Student: The target is an OmpR/PhoB-type domain-containing protein from Hyphomicrobiales, with this sequence: MTLRDDLIAKLEAENDELRARCRALEEVLGFTFEAPPQFGFTRNETVIFGLLLKQKLVMRTSMMDALYLHKQDEAQIKIVDVWVCKMRRKLRPYGIAIQTQWGQGYFLPPASKAIAQGLLDDARAA

The starting minibinder is: SEIEEIEDILDEIYMILMFRVFELRDEIAAGEPGIEEKIEELKRVKRIMDEILKILFKLMKENQ

A model of the two together, with the target as the first chain:
Amino acid sequence: MTLRDDLIAKLEAENDELRARCRALEEVLGFTFEAPPQFGFTRNETVIFGLLLKQKLVMRTSMMDALYLHKQDEAQIKIVDVWVCKMRRKLRPYGIAIQTQWGQGYFLPPASKAIAQGLLDDARAA
Amino acid sequence: SEIEEIEDILDEIYMILMFRVFELRDEIAAGEPGIEEKIEELKRVKRIMDEILKILFKLMKENQ
């Protein structure tokens, strides 16, 4: 193993450690997005919903990246579809619809974003 | 519901196994001892993850 390969491996390990520390600190400090509590979202669903609110279209790979799962096999990425399905069930009573852009990803239509933002504003006022 | 609780538990187990896959891949890439055992564990973990995903999709279809 060359000195260059040793340095690359060390830098990659340090990068992975720093990413893990950042993720842990974000959880402790509460920097992560918080969904309205009535949705009953899991942590993963909350992260995905935050992306859907911020972006016009959210790719499956972007969801995996935000959950620090970007190195998974393509077969495992389908778990995101399960999580979106669970979110759809939880959002149905509120009239919030997650739409599929076939072959690309998921998005919230503007009307759904407006409803969600109103519920977020109400939770902060309480 | 009880079915939604089962789905949440399976999701959590799936996440734990995903991180175990990360650990094993990093250990193998770093050349840690026991590579053959780690590769066999990786295969077992991936099989379990595949089965969990199949169960989750089946539950989602039945609850729609």
């Amino acid at each position: 193993m060359t000195l260059r390969d040793d340095l690359i491996a060390k830098l990659e390990a340090e990068n992975d450690e720093l990413r893990a520390r950042c993720r842990a600190l974000e959880e402790v400090l509460g920097f992560t997005f918080e969904a309205p509590p009535q949705f009953g979202f899991t942590r993963n669903e909350t992260v995905i919903f935050g992306l859907l609110l911020k972006q016009k279209l959210v790719m499956r790979t972007s969801m995996m990246d935000a959950l620090y799962l970007h190195k998974q096999d393509e077969a495992q990425i389908k778990i995101v579809d399960v999580w979106v399905c669970k979110m759809r069930r939880k959002l149905r009573p509120y009239g919030i619809a997650i739409q599929t852009q076939w072959g690309q990803g998921y998005f919230l239509p503007p009307a759904s974003k407006a409803i969600a933002q109103g519920l977020l504003d109400d939770a902060r006022a309480a | 519901s009880e079915i939604e609780e089962i789905e949440d538990i399976l999701d959590e187990i799936y996440m734990i196994l995903m991180f175990r896959v990360f650990e094993l891949r990093d250990e193998i890439a770093a050349g840690e001892p026991g590579i053959e055992e780690k590769i066999e564990e990786l295969k077992r973990v991936k099989r379990i993850m595949d089965e969990i995903l199949k169960i989750l999709f089946k539950l989602m279809k039945e609850n729609q």

Where do they meet?

Tutor: The binder's two helices lie against a mostly helical site. The target offers nonpolar Leu69, Ile79, Val82 and Trp83, polar Gln72, Asp73 and Gln76, and basic Lys86, Arg89 and Lys90. All structures and binding outcomes here are computed, not measured. Each design modifies the best so far, the incumbent, and is compared with it.

Student: Binder Glu4 grazes target Arg89, and binder Met60 rests on target Val82 and Cys85. What is the expected affinity change for E4T with M60F?

Tutor: A decrease. No reliable pose emerges, so contacts cannot explain it, and neither substitution can be blamed alone.

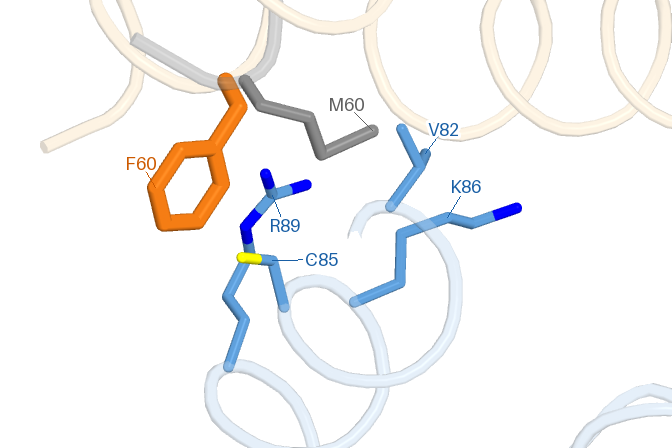
M60F near target Val82, Cys85, Lys86 and Arg89, with the old side chain gray, the new one orange and target residues blue. These views use one predicted model apiece and draw its polar contacts as dashes; a bond that most other predictions lack is treated as absent in the text.

Student: Binder Phe57 lies against target Lys78, Asp81 and Val82. Any predicted binding penalty from F57Y?

Tutor: None, and no bonus either, so Phe57 stays. Tyrosine adds a hydrogen bond to Asp81 but leaves Val82, perhaps an even trade.

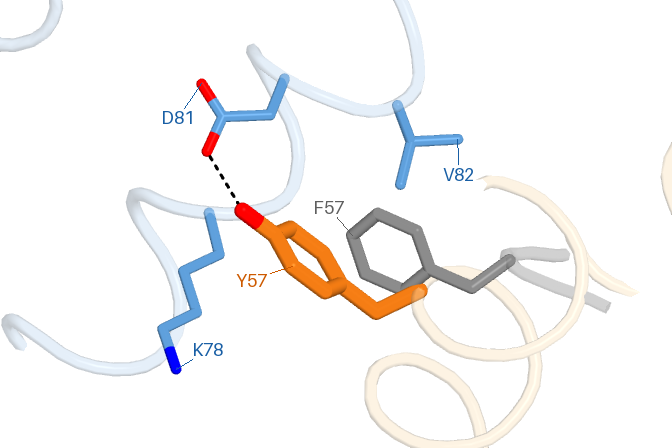
F57Y beside target Lys78, Asp81 and Val82.

Student: Binder Gln64 just brushes target Cys85. Is Q64M predicted to bind better, worse or the same?

Tutor: The same, and it is not kept. Methionine also only brushes Cys85, so the chain's end probably contributes little.

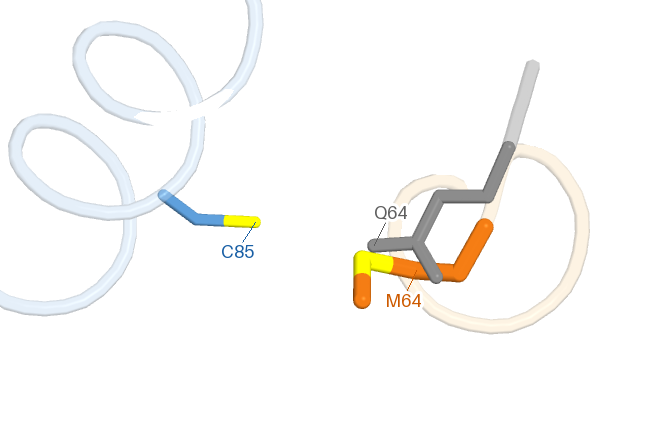
Q64M beside target Cys85.

Student: Binder Asp11 forms a salt bridge with target Lys86. What affinity change is expected for D11I?

Tutor: An increase, making this the incumbent. Ile11 nestles against target Val82, Trp83 and Lys86, while binder Glu7 picks up a salt bridge to Lys86. The branched hydrocarbon likely covers this nonpolar patch better, with the lysine's charge still paired.

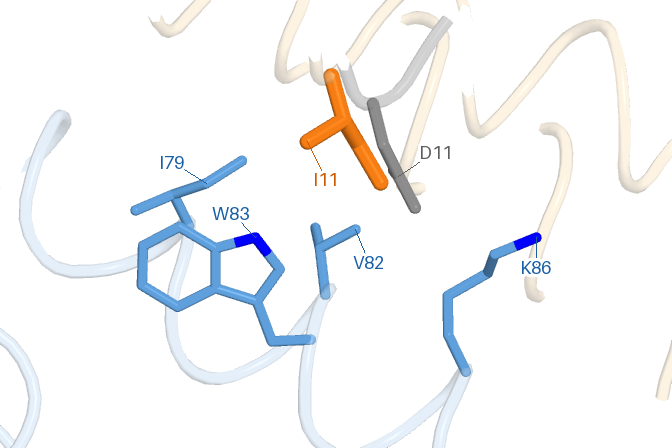
D11I among target Ile79, Val82, Trp83 and Lys86.

Student: Binder Met49 touches target Gln76, and binder Leu56 touches target Val82. Any predicted penalty from M49A with L56V?

Tutor: Yes, a penalty. Val56 still reaches Val82, but Ala49 loses Gln76 and the binder shifts position. Shortening both side chains may leave the second helix less well supported.

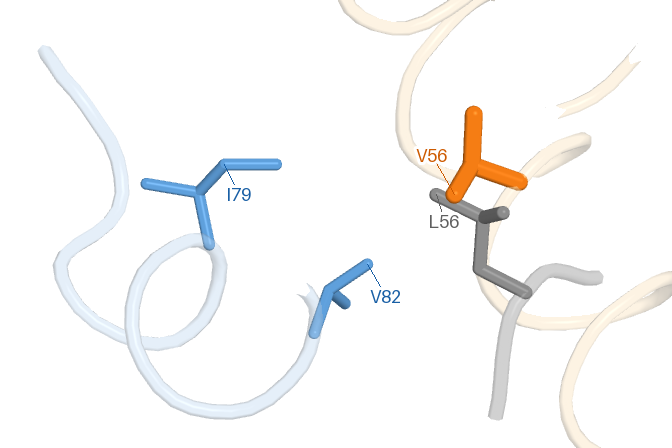
L56V beside target Ile79 and Val82.

Student: Binder Glu7 pairs with target Lys86 and Arg89. Is E7R modelled as better, worse or the same as the incumbent?

Tutor: Far worse, with no dependable pose. A positive side chain facing these basic residues probably turns attraction into repulsion.

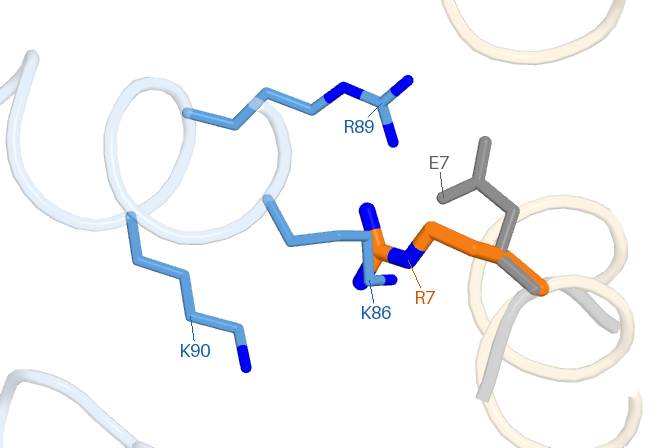
E7R laid onto the earlier design's pose, near target Lys86, Arg89 and Lys90.

Student: Binder Met18 contacts target Met64, Leu69 and Gln76, while binder Phe57 covers target Lys78, Asp81 and Val82. How should predicted affinity change with M18L and F57V?

Tutor: It falls. Leu18 meets target Leu69 and Gln72, but Val57 makes no lasting contact. Losing the ring's reach is a plausible cause, though either substitution could contribute.

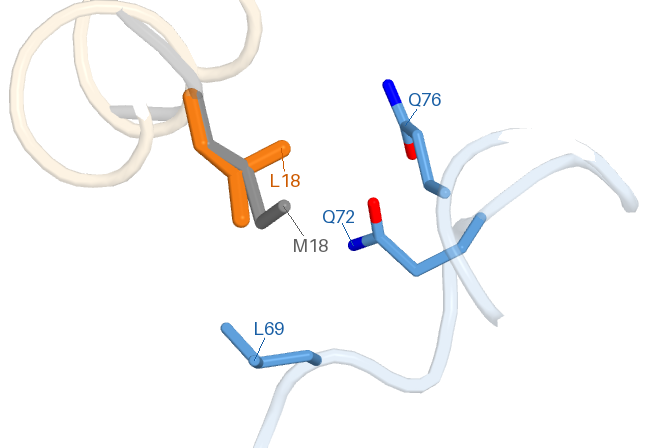
M18L near target Leu69, Gln72 and Gln76, with the old binder laid onto the new pose.

Student: Binder Glu7 bridges target Lys86 and Arg89. Does E7D carry a predicted binding penalty?

Tutor: It does. Asp7 retains only the salt bridge to Lys86. The charge is unchanged, but a side chain one carbon shorter apparently cannot reach both partners.

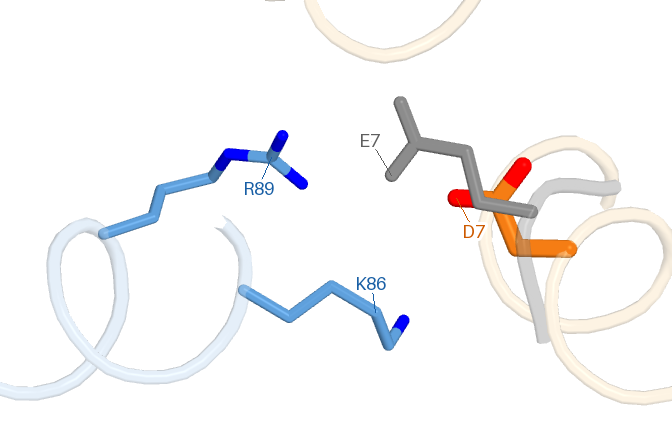
E7D beside target Lys86 and Arg89.

Student: Binder Phe57 still sits on target Lys78, Asp81 and Val82. Is F57R expected to bind better, worse or the same?

Tutor: Worse. Arg57 only skims Lys78 and Asp81, forming no salt bridge, and binder Ile11 loses target Lys86. A flexible, charged chain seems a poor replacement for the ring's broad face.

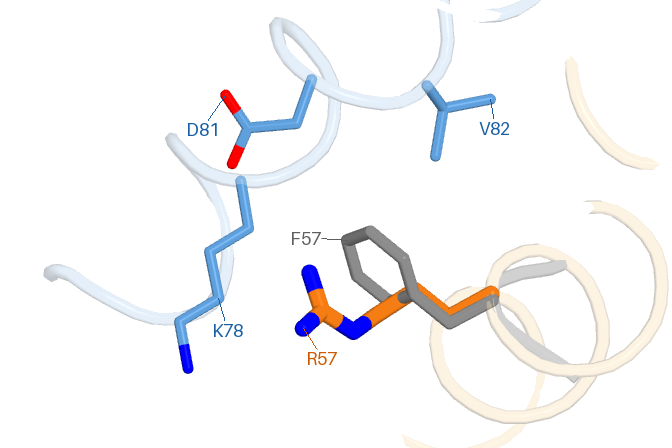
F57R beside target Lys78, Asp81 and Val82.

Student: Binder Glu4 has a backbone hydrogen bond with target Lys86. What is the expected affinity change for E4W?

Tutor: A large decrease, and the binder cannot be placed with confidence. Tryptophan's bulk, or the loss of an acid near the basic patch, may be responsible.

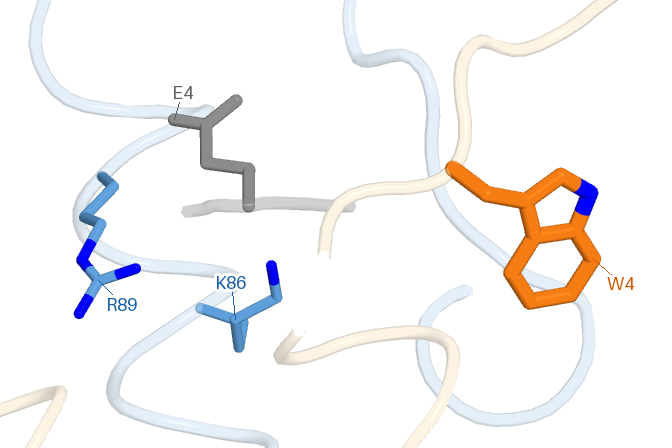
E4W laid onto the earlier design's pose, near target Lys86 and Arg89.

Student: Binder Phe22 leans on target Leu69, and binder Met49 on target Gln76. Any predicted penalty from F22A with M49Q?

Tutor: None; it's a bonus, and both join D11I in the incumbent. Ala22 has no stable contact, while Gln49 stays against Gln76 and adds a hydrogen bond to it. Binder Arg25 also gains a salt bridge to target Asp73. Polar partners plausibly suit this polar region, but neither substitution can take the credit alone.

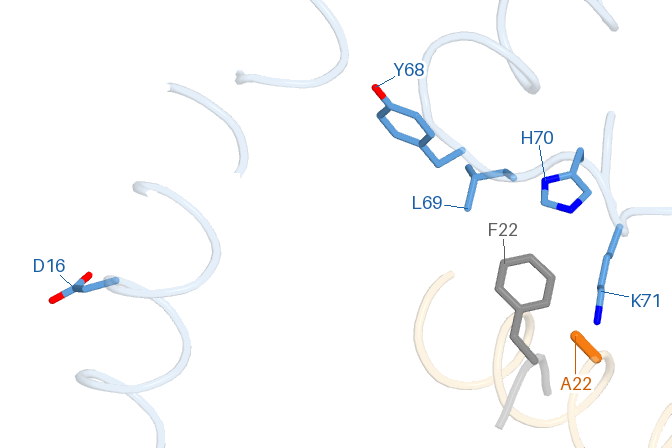
F22A with target Tyr68, Leu69, His70 and Lys71.

Student: Binder Met60 now touches target Val82, Cys85 and Lys86. Is M60L better, worse or the same for predicted binding?

Tutor: Better, so it is carried forward. Leu60 touches the same residues, so the contacts do not explain the gain. Its less flexible, branched shape may fit more snugly.

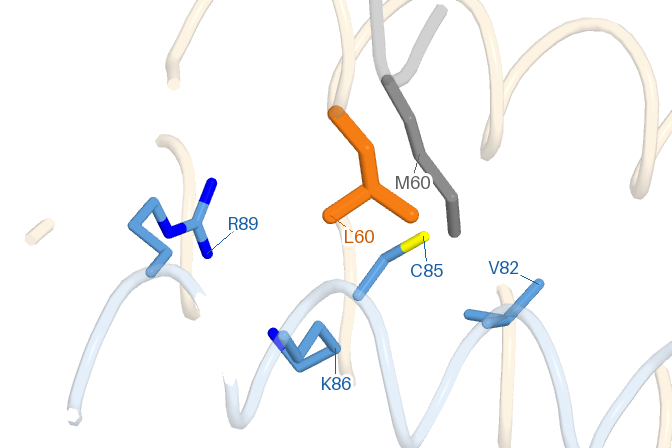
M60L among target Val82, Cys85, Lys86 and Arg89.

Student: Binder Lys54 has no persistent target contact. What affinity change is expected from K54E?

Tutor: None to speak of, and the incumbent stands. Glu54 finds no partner either, which probably makes the charge reversal harmless.

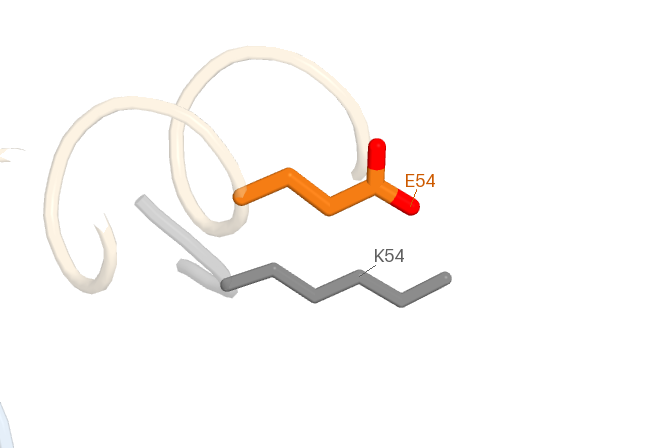
K54E, with no target residue close enough to draw.

Student: Neither Phe19 nor Glu62 of the binder consistently touches the target. Any computed binding penalty from F19E with E62L?

Tutor: Yes. Glu19 grazes target Tyr68, and Leu62 remains unengaged. Elsewhere, binder Met15 loses target Leu69, although binder Met18 and Asn63 gain target Tyr68 and Arg89, respectively. The cost may be indirect; the contacts give no clear cause.

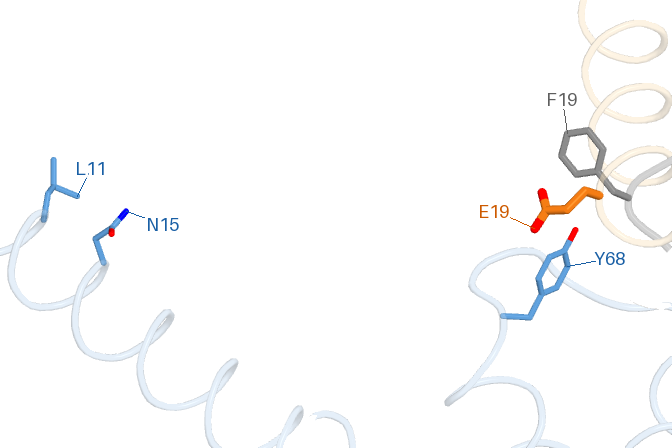
F19E with target Leu11, Asn15 and Tyr68.

Student: Binder Met18 now lies against target Gln72 and Gln76, while binder Glu23 has no regular target partner. Is M18N with E23V predicted to be better, worse or the same?

Tutor: Far worse. Asn18 hydrogen-bonds to both glutamines, and Val23 stays out of contact. However, binder Gln49 loses its hydrogen bond to Gln76, and binder Met15 loses target Leu69. The new bonds may displace a better arrangement, though valine's poor fit in helices could also matter.

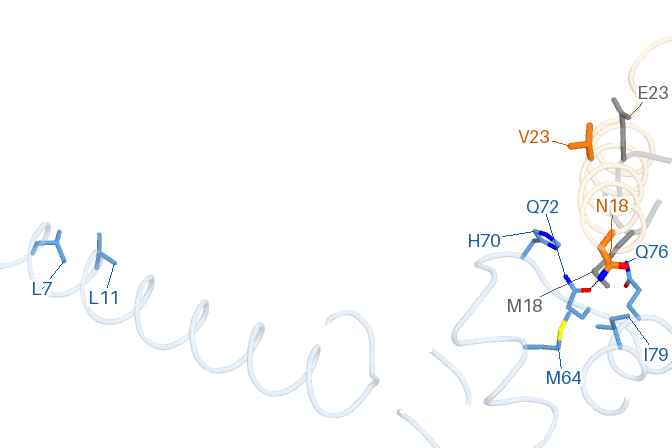
M18N and E23V, with target residues including Met64, Gln72, Gln76 and Ile79.

Student: Binder Glu7 keeps its salt bridges to target Lys86 and Arg89. What is the expected affinity change for E7Y?

Tutor: A large decrease. Tyr7 rests against both residues but cannot form salt bridges. Together with E7R and E7D, this suggests the position needs both negative charge and reach.

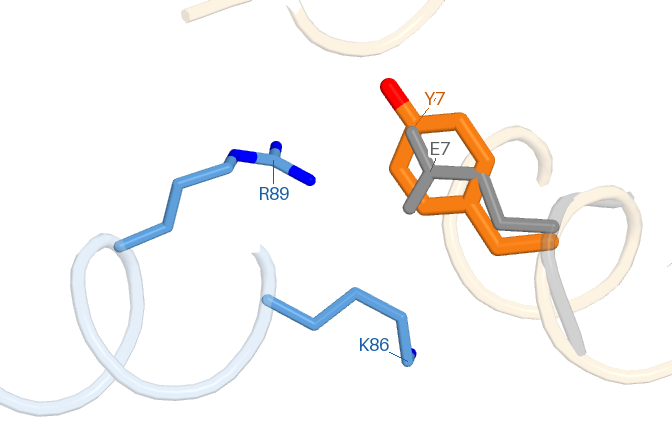
E7Y near target Lys86 and Arg89, with the old binder laid onto the new pose.

Student: Binder Tyr14 hydrogen-bonds to the target backbone at Ala75 and Gln76, and presses against Gln76 and Ile79. Any predicted penalty from Y14F?

Tutor: None, nor a bonus, so Tyr14 stays. Phe14 gives up the hydrogen bonds but preserves the packing, suggesting that the ring matters more than the hydroxyl.

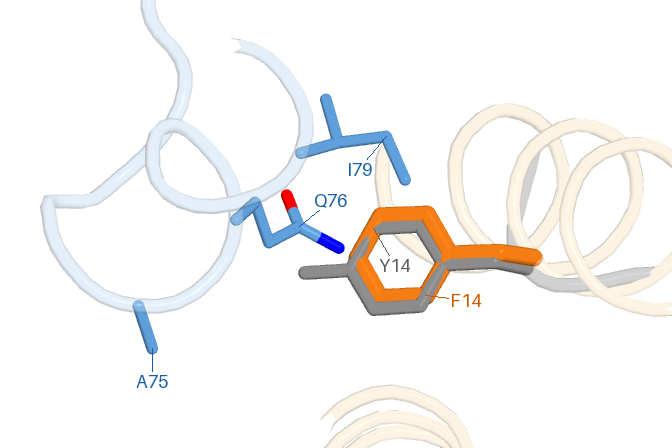
Y14F beside target Ala75, Gln76 and Ile79.

Student: Binder Met15 spans target Leu69 and Trp83. Is M15W expected to bind better, worse or the same as the incumbent?

Tutor: Worse. Trp15 keeps Trp83 but loses Leu69, and binder Glu4 loses a salt bridge to target Lys90. The rigid ring probably cannot adapt to both nonpolar neighbours as methionine does.

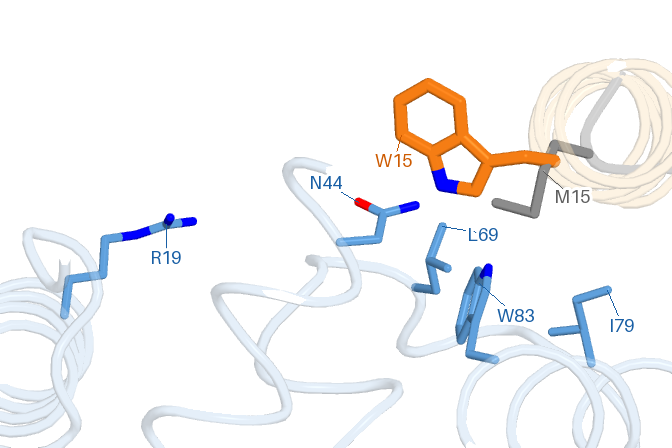
M15W with target residues including Leu69, Ile79 and Trp83.

Student: Binder Tyr14 still engages target Ala75, Gln76 and Ile79. What affinity change is expected for Y14H?

Tutor: A decrease. His14 retains only Ile79. Since phenylalanine manages without the hydrogen bonds, the likely problem is poorer packing by a smaller, more polar ring.

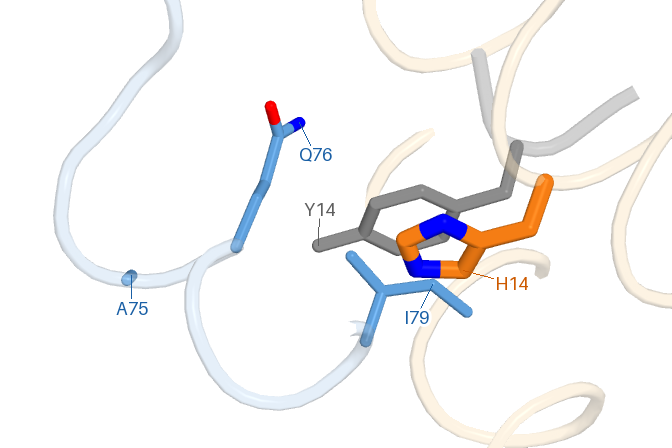
Y14H beside target Ala75, Gln76 and Ile79.

Student: Which design comes out best overall?

Tutor: The one carrying D11I, F22A, M49Q and M60L. It is predicted to bind far better than the start, with a confidently modelled interface. Its sequence is: SEIEEIEDILIEIYMILMFRVAELRDEIAAGEPGIEEKIEELKRVKRIQDEILKILFKLLKENQ

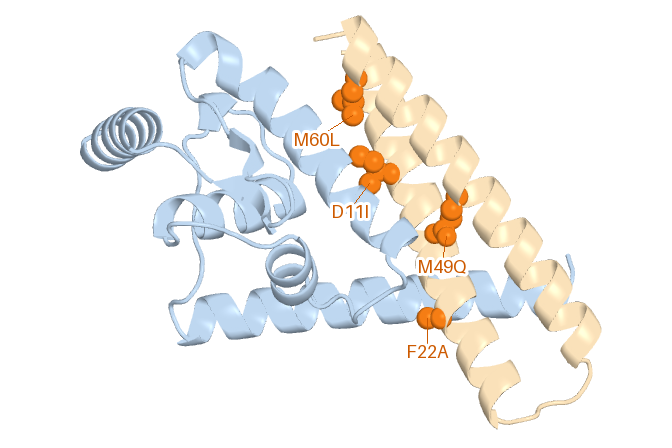
The whole final complex, with the target pale blue, the binder pale orange and side chains that differ from the start as orange spheres.

Student: What does this target want from a binder?

Tutor: The predictions favor a nonpolar centre with matched polar edges. Binder Ile11, Leu53, Leu56 and Leu60 cover the surface around target Ile79 and Val82, while flexible binder Met15 spans target Leu69 and Trp83. Binder positions 14 and 57 suit either phenylalanine or tyrosine.

At one edge, binder Glu4, Glu7 and Asp8 meet the target's basic patch of Lys86, Arg89 and Lys90, with glutamate's length preferred at position 7. At the other, binder Met18 and Gln49 meet target Gln76, and binder Arg25 and Lys46 pair with target Asp73.

The predictions argue against removing the binder's acids at 4 and 7, and against histidine at 14, tryptophan at 15 or arginine at 57. Less certainly, since those substitutions come in pairs, they also discourage smaller side chains at 18, 49, 56 and 57. An added hydrogen bond is no assurance of better predicted binding when existing contacts are given up for it.